# Antibody Fv variants against a Burkholderiales acyl carrier protein

Target acyl carrier protein: MSNKERYDQVFEKCFSVQPGVLDEKFVYNCIPAWDSVGHMGLIAALEEEFDIMMDTEDIIEFGSYTVGIEKLKKYGVDISA

Starting Fv: VH: QVQLQQSGADLVRPGASVKLSCTASGFTVTDDPIHWVKQRPEQGLEWIGRIKLRRGKTKYAPKFQDKATLTADTSSNTAYLQLSSLTSEDTAVYYCGRGSIMVSWGQGTTLTVSS VL: DIVMTQSQKLMSTSVGDRVSITCKASQIVYSNVAWYQQKPGQSPKPLIYLASTRHTGVPDRFTGSGSGTDFTLTINNVQSDDLADYFCLQNYDGLRTFGAGTKLELK

Folding the sequences together gives this model.
Amino acid sequence: MSNKERYDQVFEKCFSVQPGVLDEKFVYNCIPAWDSVGHMGLIAALEEEFDIMMDTEDIIEFGSYTVGIEKLKKYGVDISA
Amino acid sequence: QVQLQQSGADLVRPGASVKLSCTASGFTVTDDPIHWVKQRPEQGLEWIGRIKLRRGKTKYAPKFQDKATLTADTSSNTAYLQLSSLTSEDTAVYYCGRGSIMVSWGQGTTLTVSS
Amino acid sequence: DIVMTQSQKLMSTSVGDRVSITCKASQIVYSNVAWYQQKPGQSPKPLIYLASTRHTGVPDRFTGSGSGTDFTLTINNVQSDDLADYFCLQNYDGLRTFGAGTKLELK
């Protein structure tokens, strides 16, 4: 699977959403499941999937699907490829 | 300021176990994954595994699954690599590395397994 | 396991030359490749991650390129300080696999 497919699958599993909703408008709190508890669940799942550990600032600033793609570059993960 | 200080060279007999250390300064071992890498003379680098202490998770390369055990101690800010049932194949330099892209490396520990 | 193949074990060059060191993955790894430099008696030092992104402090004469399966580290204007072993690494599948290395030496 590509990194984009892996990234999307993490979101789909964490939030029980369809692939088509994952775009720049998919942001923290846009659905009830993406609250503070859901956020930490998402971060934990991404760290497991891509074998990274995000620092606190990046976790706090991870405000949307597209922001997350940019944040992962710092950890050597290219989603757009 | 970020440093990984590894334990000194060790000489051990076949069949024994050894525990190599990697002490962090300038960061806490809970903040980053700590990786371990083996290098034998005239051979390349082999990734052994890594520990993510904040998540309580370890991951090992299949070759090292039954050879290596990774632990850490937050009170001493030190990561450990334990190698069991030592053979001459375990004679190598062992490095620890910090972070998902291994941006900082320790100086290496030479392990010699000899009868 | 993903195998990283560096077919060039030893390369001879001259100061000022351009050198290209290759690395091939046994399956698609996209851009999840890093390069490391190791000088005799020293630990490895990071050069490149994400196939083409230079680590902080790495001179811009070091250039990474490629995606998918075929990757290249290019050293422009080789300096004597660049004489070392060079290793590629993949980090795509949750494991890490190094290439066997390429030694760069002076003619």
């Amino acid at each position: 699977m590509s990194n984009k497919e892996r990234y999307d699958q993490v979101f789909e599993k964490c939030f029980s959403v369809q692939p088509g909703v994952l775009d720049e408008k998919f942001v923290y709190n846009c659905i009830p499941a993406w609250d503070s508890v859901g956020h930490m669940g998402l971060i934990a799942a991404l760290e497991e999937e891509f074998d990274i550990m995000m620092d606190t600032e990046d976790i706090i600033e991870f405000g949307s699907y597209t922001v997350g793609i940019e944040k992962l570059k710092k950890y050597g993960v290219d989603i757009s490829a | 300021q970020v440093q990984l200080q590894q334990s000194g060279a060790d000489l051990v007999r076949p069949g024994a176990s050894v525990k190599l250390s990697c002490t962090a300064s300038g960061f806490t071992v809970t903040d980053d994954p700590i990786h371990w890498v083996k290098q034998r003379p005239e051979q390349g680098l082999e990734w052994i595994g890594r520990i993510k202490l904040r998540r309580g998770k370890t991951k090992y390369a299949p070759k090292f699954q039954d050879k290596a055990t990774l632990t850490a101690d937050t009170s001493s800010n030190t990561a450990y690599l334990q190698l069991s049932s030592l053979t001459s194949e375990d004679t190598a330099v062992y490095y620890c590395g910090r972070g998902s892209i291994m941006v900082s490396w320790g100086q290496g520990t030479t392990l010699t397994v000899s009868s | 396991d993903i195998v990283m193949t560096q077919s060039q074990k030893l390369m001879s060059t001259s100061v000022g030359d351009r050198v290209s060191i290759t690395c091939k993955a046994s399956q698609i790894v996209y851009s999840n490749v890093a390069w490391y430099q190791q000088k005799p008696g020293q630990s490895p030092k990071p050069l490149i991650y994400l196939a083409s992104t230079r680590h902080t402090g790495v001179p811009d004469r070091f250039t990474g390129s490629g995606s998918g399966t075929d990757f290249t580290l290019t050293i422009n204007n080789v300096q004597s300080d660049d004489l070392a072993d060079y290793f590629c690494l993949q980090n795509y599948d949750g494991l890490r696999t190094f290439g066997a290395g390429t030694k760069l030496e002076l003619k």

The site combined helical target residues, including Asn3, Glu47, Glu48 and Lys73, with loops spanning Asp51 to Asp55 and Gly76 to Asp78. Below, binder residues carry VH or VL and are numbered sequentially along each chain; unprefixed residues belong to the target.

All structures, and all gains or losses in binding, were computed rather than measured. Each variant was built on the reference, the best design so far, and its replacements were carried forward only where stated.

## VL Gly94 to Ser

This CDR-L3 replacement was predicted to be neutral for affinity. Serine packed against Asp51, which glycine had only grazed, but VH Ser100 lost its packing on Ile52.

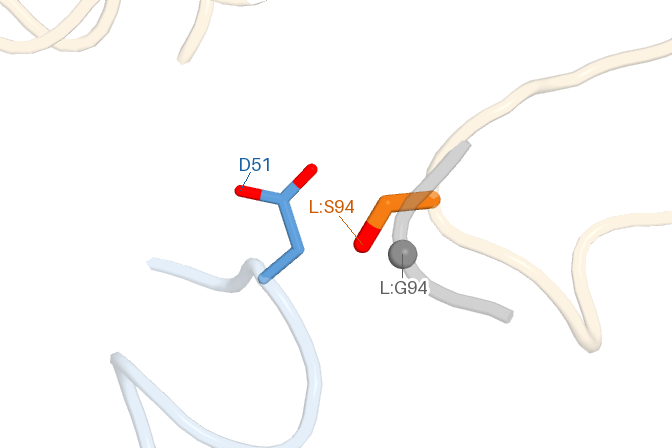
VL Gly94 to Ser beside Asp51, with the old side chain gray, the new one orange and target residues blue. Throughout, dashed lines are the polar contacts of just the one model drawn; the description keeps to bonds found in a majority of the models.

## VH Asp32 to Phe, Arg54 to Tyr, Ile101 to Asp; VL Asn32 to His

The predicted call was greatly reduced binding. No reliable complex emerged, leaving the cause unresolved. In the reference, VH Arg54 had formed a salt bridge with Glu47, and VL Asn32 a hydrogen bond with Asn3.

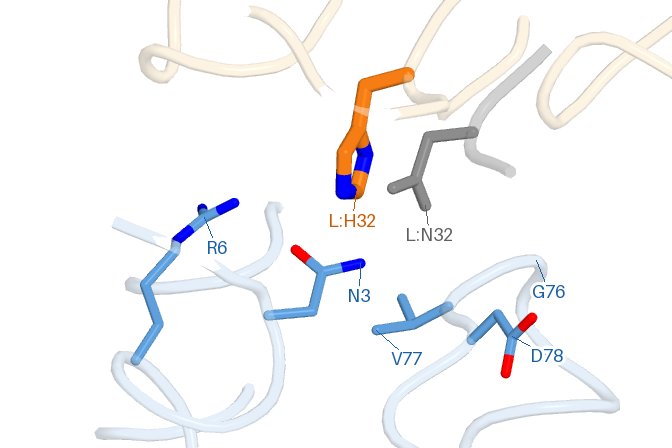
VL Asn32 to His, with Asn3, Arg6 and Gly76 to Asp78.

## VH Pro33 to Leu

The computed verdict on this CDR-H1 variant was an equivalent binder. Leucine packed on Met53 as proline had. VH Lys59 gained a salt bridge to Asp51 while VH Arg54 lost its bridge to Glu47, suggesting an even exchange.

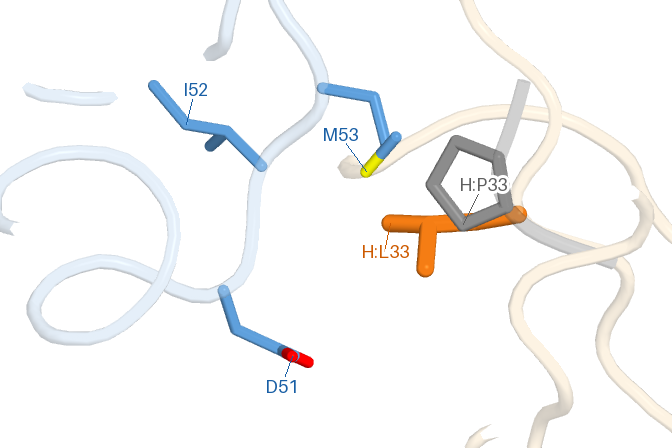
VH Pro33 to Leu, with Asp51, Ile52 and Met53.

## VH Ser100 to Gly; VL Ser31 to Tyr, Tyr92 to Arg

Given these replacements, predicted binding dropped sharply. The Fv could not be placed with confidence. All three original residues had made contact: VH Ser100 with Ile52, VL Ser31 with Asp78, and VL Tyr92 with Met1, Asn3 and Arg6.

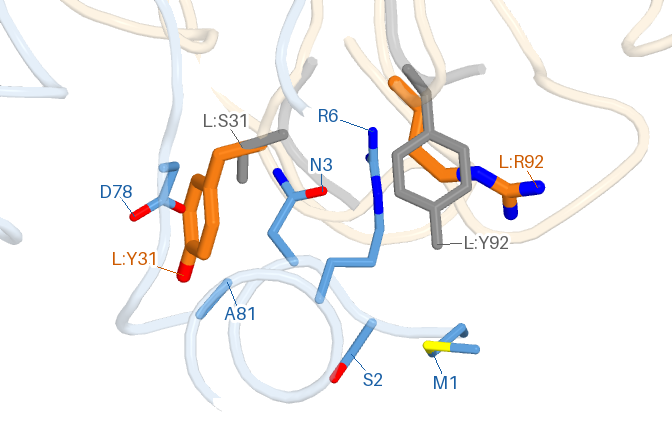
VL Tyr92 to Arg and Ser31 to Tyr, with the target's N-terminal residues, Asp78 and Ala81.

## VH Thr30 to Phe, Arg55 to Tyr; VL Ser31 to Asn, Gly94 to Ser

Here, modelled binding improved greatly, and the variant became the reference. In CDR-H2, VH Tyr55 exchanged arginine's salt bridge to Glu47 for a hydrogen bond and packed against Glu47 and Met53. Its ring and hydroxyl plausibly suited this junction of greasy and acidic surface.

VL Asn31 hydrogen-bonded to Asp78, where serine had only packed, and VL Ser94 hydrogen-bonded to Asp51. VH Phe30, like threonine, only brushed Met53. No single replacement could be credited, although VL Ser94 alone had been neutral.

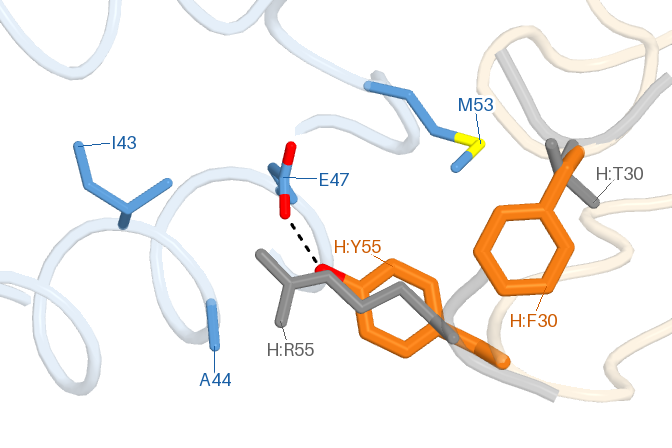
VH Arg55 to Tyr and Thr30 to Phe, with Ile43, Ala44, Glu47 and Met53.

## VH Asp32 to Ala; VL Asn31 to Gln, Leu50 to Trp

This variant was predicted to bind far less tightly than the reference. The longer VL Gln31 lost the hydrogen bond to Asp78, and VL Trp50, in CDR-L2, lost leucine's packing on Gly76. Both may have fitted this loop poorly. VH position 32 stayed marginal to Met53.

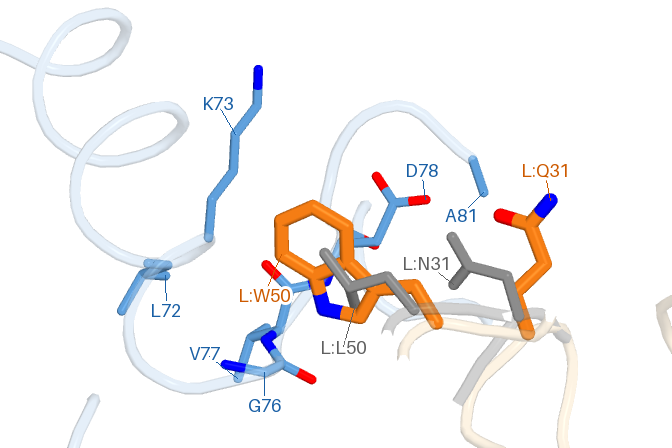
VL Leu50 to Trp and Asn31 to Gln, with Lys73, Gly76, Val77 and Asp78.

## VH Asp31 to Asn, Asp32 to Ser, Val103 to Thr

These replacements enhanced predicted affinity, giving a new reference. VH positions 31 and 32 still only skimmed Met53, and VH position 103 made no stable contact. Elsewhere, salt bridges formed from VH Arg54 to Glu47 and VH Arg98 to Asp55. Removing negative charge near an acidic surface may have helped indirectly.

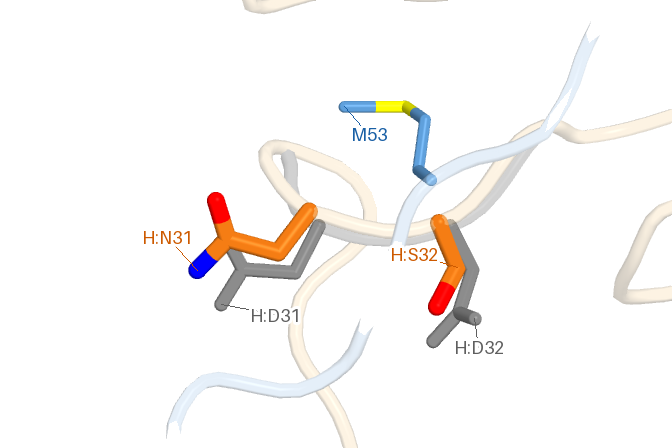
VH Asp32 to Ser and Asp31 to Asn, beside Met53.

## VH Thr28 to Asn

The predicted call for this CDR-H1 replacement was unchanged binding. Neither side chain made lasting contact with the target.

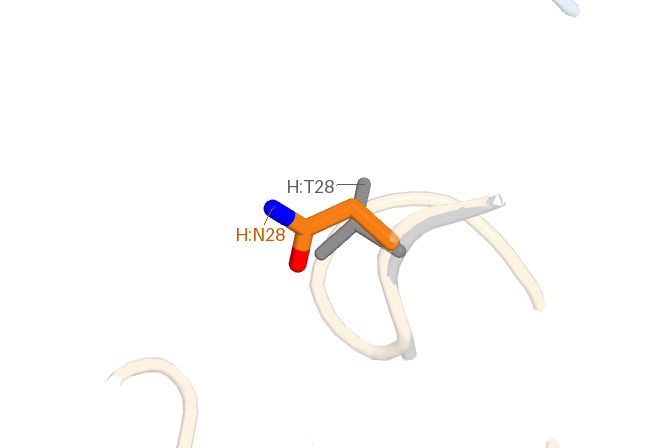
VH Thr28 to Asn, with no target residue near enough to draw.

## VH Tyr55 to Arg, Arg98 to Ser; VL Asn31 to Tyr, Asn32 to Gly

The computed verdict was an impaired binder. VH Arg55 recovered its salt bridge to Glu47 but gave up tyrosine's packing on Met53. The other replacements removed the salt bridge to Asp55 and the CDR-L1 hydrogen bonds to Asp78 and Asn3, any of which could have mattered.

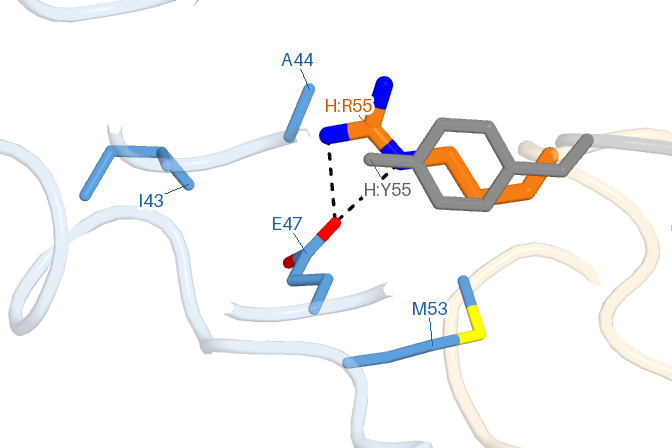
VH Tyr55 to Arg, with Ile43, Ala44, Glu47 and Met53.

## VH Pro33 to Ile

With this replacement, predicted binding rose, and the variant became the reference. Isoleucine kept the packing on Met53 and also reached Asp51. VH Arg50 and VL Arg96 gained packing on Asp51, although VL Ser94 lost its hydrogen bond there. Branching close to the backbone may have suited this space better than leucine's shape, though leucine was tested in an earlier background.

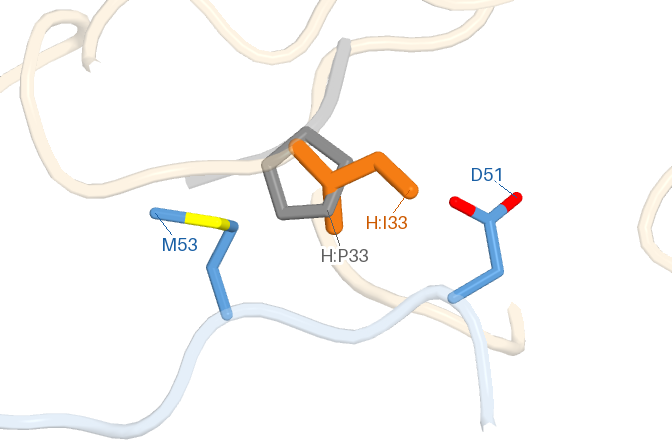
VH Pro33 to Ile, with Asp51 and Met53.

## VH Arg98 to Lys; VL Asn31 to Thr, Tyr92 to Lys, Arg96 to Lys

Modelled binding was essentially unaffected. VH Lys98 preserved the salt bridge to Asp55, and VL Thr31 the hydrogen bond to Asp78. However, VL Lys92 lost the bond to the Met1 backbone, and VL Lys96 disengaged from Asp51. New hydrogen bonds from VH Lys52 to the Ile52 backbone and VL Ser94 to Asp51 may have compensated.

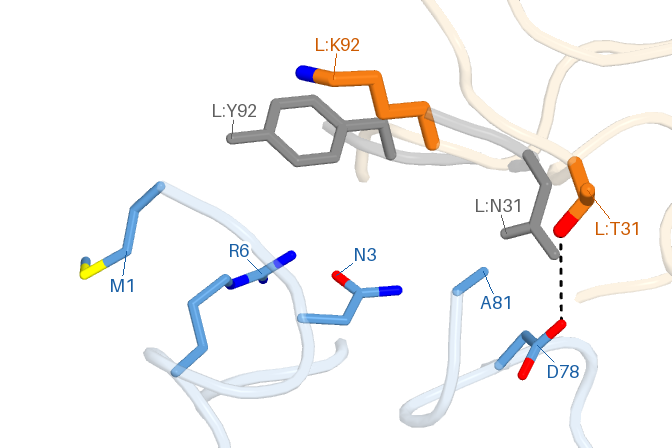
VL Asn31 to Thr and Tyr92 to Lys, with Met1, Asn3, Arg6, Asp78 and Ala81.

## VH Asn31 to Leu, Ser100 to Val; VL Asn31 to Tyr, Arg96 to Lys

This variant was expected to bind far less tightly than the reference. Modelling gave no dependable arrangement. VH Ser100 had packed on Ile52 and hydrogen-bonded to the Tyr75 backbone; valine lacks its hydroxyl, but the cause could not be isolated.

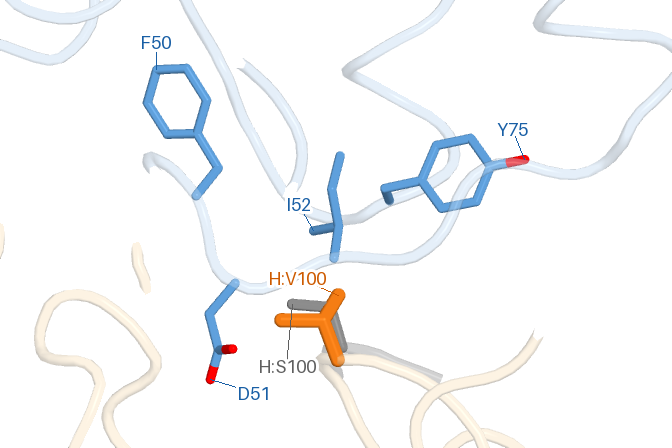
VH Ser100 to Val, with Phe50, Asp51, Ile52 and Tyr75.

## VH Arg98 to Ser

This CDR-H3 replacement greatly reduced predicted affinity. Short, uncharged serine lost the salt bridge to Asp55, and VH Tyr55 also lost its hold on Glu47. Together with the tolerated lysine, this suggested a need for a long, positive side chain. The contacts did not explain why the earlier combination containing VH Ser98 had suffered less.

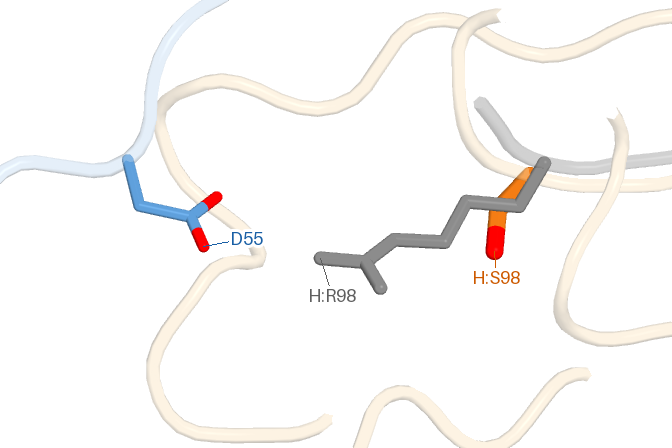
VH Arg98 to Ser, beside Asp55.

## VH Asn31 to Asp, Ser32 to Ile; VL Asn32 to Leu, Leu50 to Gln

The predicted call was much weaker binding. No trustworthy complex was obtained. Possible causes included the restored negative charge in CDR-H1, the inability of VL Leu32 to hydrogen-bond to Asn3, and a polar VL Gln50 where leucine had packed on Val77.

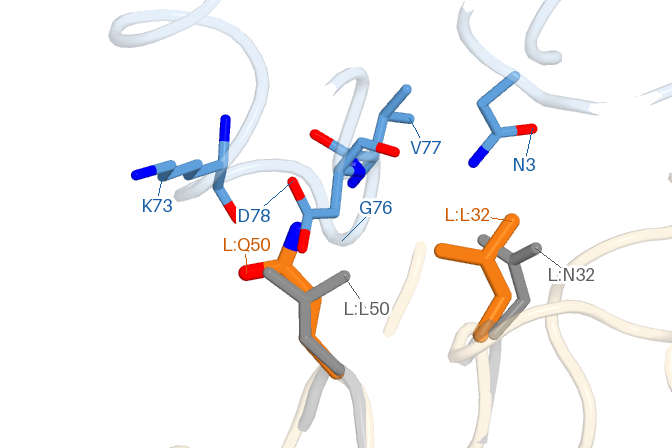
VL Leu50 to Gln and Asn32 to Leu, overlaid on the reference pose, with Asn3, Lys73 and Gly76 to Asp78.

## VL Leu50 to Tyr

The computed verdict was a poorer binder. Tyrosine kept leucine's packing on Lys73, Gly76, Val77 and Asp78 and added a hydrogen bond to the Lys73 backbone, so local contacts did not explain the result. VH Arg98 lost its bridge to Asp55, perhaps because the larger ring shifted the Fv.

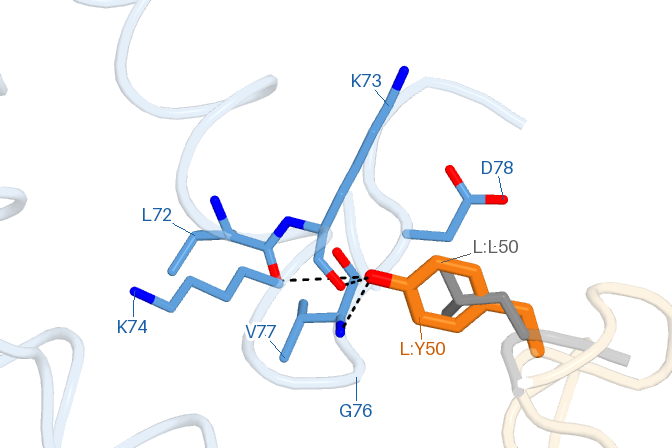
VL Leu50 to Tyr, with Leu72 to Lys74 and Gly76 to Asp78.

## VH Arg54 to Glu; VL Asn32 to His, Asn91 to Leu, Ser94 to Asn

Given these replacements, predicted binding fell steeply. The complex could not be modelled reliably. VH Glu54 might have been repelled by arginine's former partner, Glu47, and the side chain of VL Leu91 could not hydrogen-bond to the Gly76 backbone.

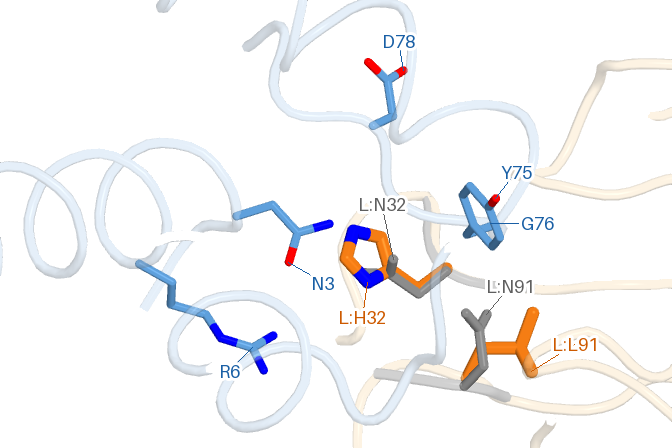
VL Asn32 to His and Asn91 to Leu, overlaid on the reference pose, with Asn3, Arg6, Tyr75, Gly76 and Asp78.

## VH Lys52 to Tyr, Arg54 to Asn; VL Tyr30 to Ser

Here, modelled binding suffered greatly. VH Tyr52 offered Asp51 a hydrogen bond in place of a salt bridge, and VH Asn54 lost the bridge to Glu47. VL Ser30 gave up tyrosine's packing on Met1 and Ser2. Both reduced charge pairing and lost packing probably contributed.

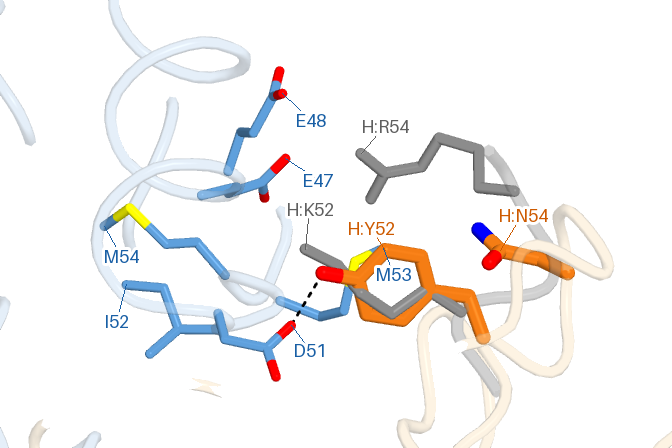
VH Lys52 to Tyr and Arg54 to Asn, with Glu47, Glu48 and Asp51 to Met54.

## Final design and target preferences

The best design carried VH Phe30, Asn31, Ser32, Ile33, Tyr55 and Thr103, with VL Asn31 and Ser94. It was predicted to bind far better than the starting Fv, through a confidently modelled interface.

Final Fv: VH: QVQLQQSGADLVRPGASVKLSCTASGFTVFNSIIHWVKQRPEQGLEWIGRIKLRYGKTKYAPKFQDKATLTADTSSNTAYLQLSSLTSEDTAVYYCGRGSIMTSWGQGTTLTVSS VL: DIVMTQSQKLMSTSVGDRVSITCKASQIVYNNVAWYQQKPGQSPKPLIYLASTRHTGVPDRFTGSGSGTDFTLTINNVQSDDLADYFCLQNYDSLRTFGAGTKLELK

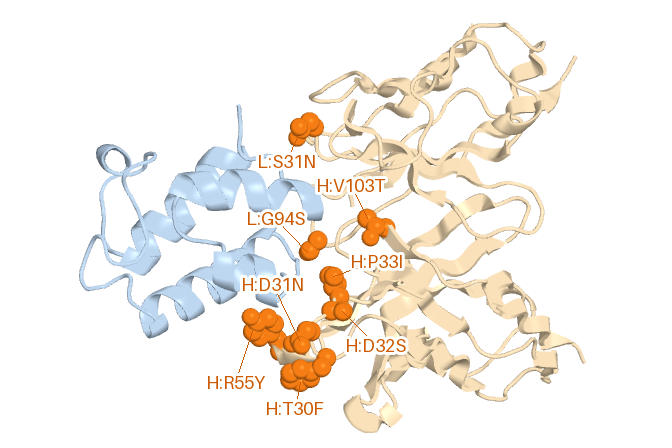
The final complex, with the target pale blue, the binder pale orange and side chains differing from the start as orange spheres.

The predictions favored long, positive side chains facing the target's acids: VH Arg50 and Lys52 at Asp51, VH Arg54 at Glu47, VH Lys57 at Glu48, and VH Arg98 or Lys98 at Asp55. VL Arg96 also engaged Asp51 but appeared more dispensable. Around Met53, they favored branched, hydrophobic VH Ile33 and aromatic VH Tyr55.

Elsewhere, the favored designs used compact polar residues: VL Asn31 or Thr31 for Asp78, VL Asn32 for Asn3, and VL Asn91 and VH Ser100 for the Gly76 and Tyr75 backbone. VL Tyr30 covered the target's N-terminus, and VL Leu50 packed on Lys73 and Gly76 to Asp78.

The predictions argued most directly against serine at VH position 98 and an aromatic ring at VL position 50. Evidence from combined replacements also disfavored acids at VH positions 31 and 32, bulky residues at VL position 31, and loss of positive charge at VH positions 52 and 54.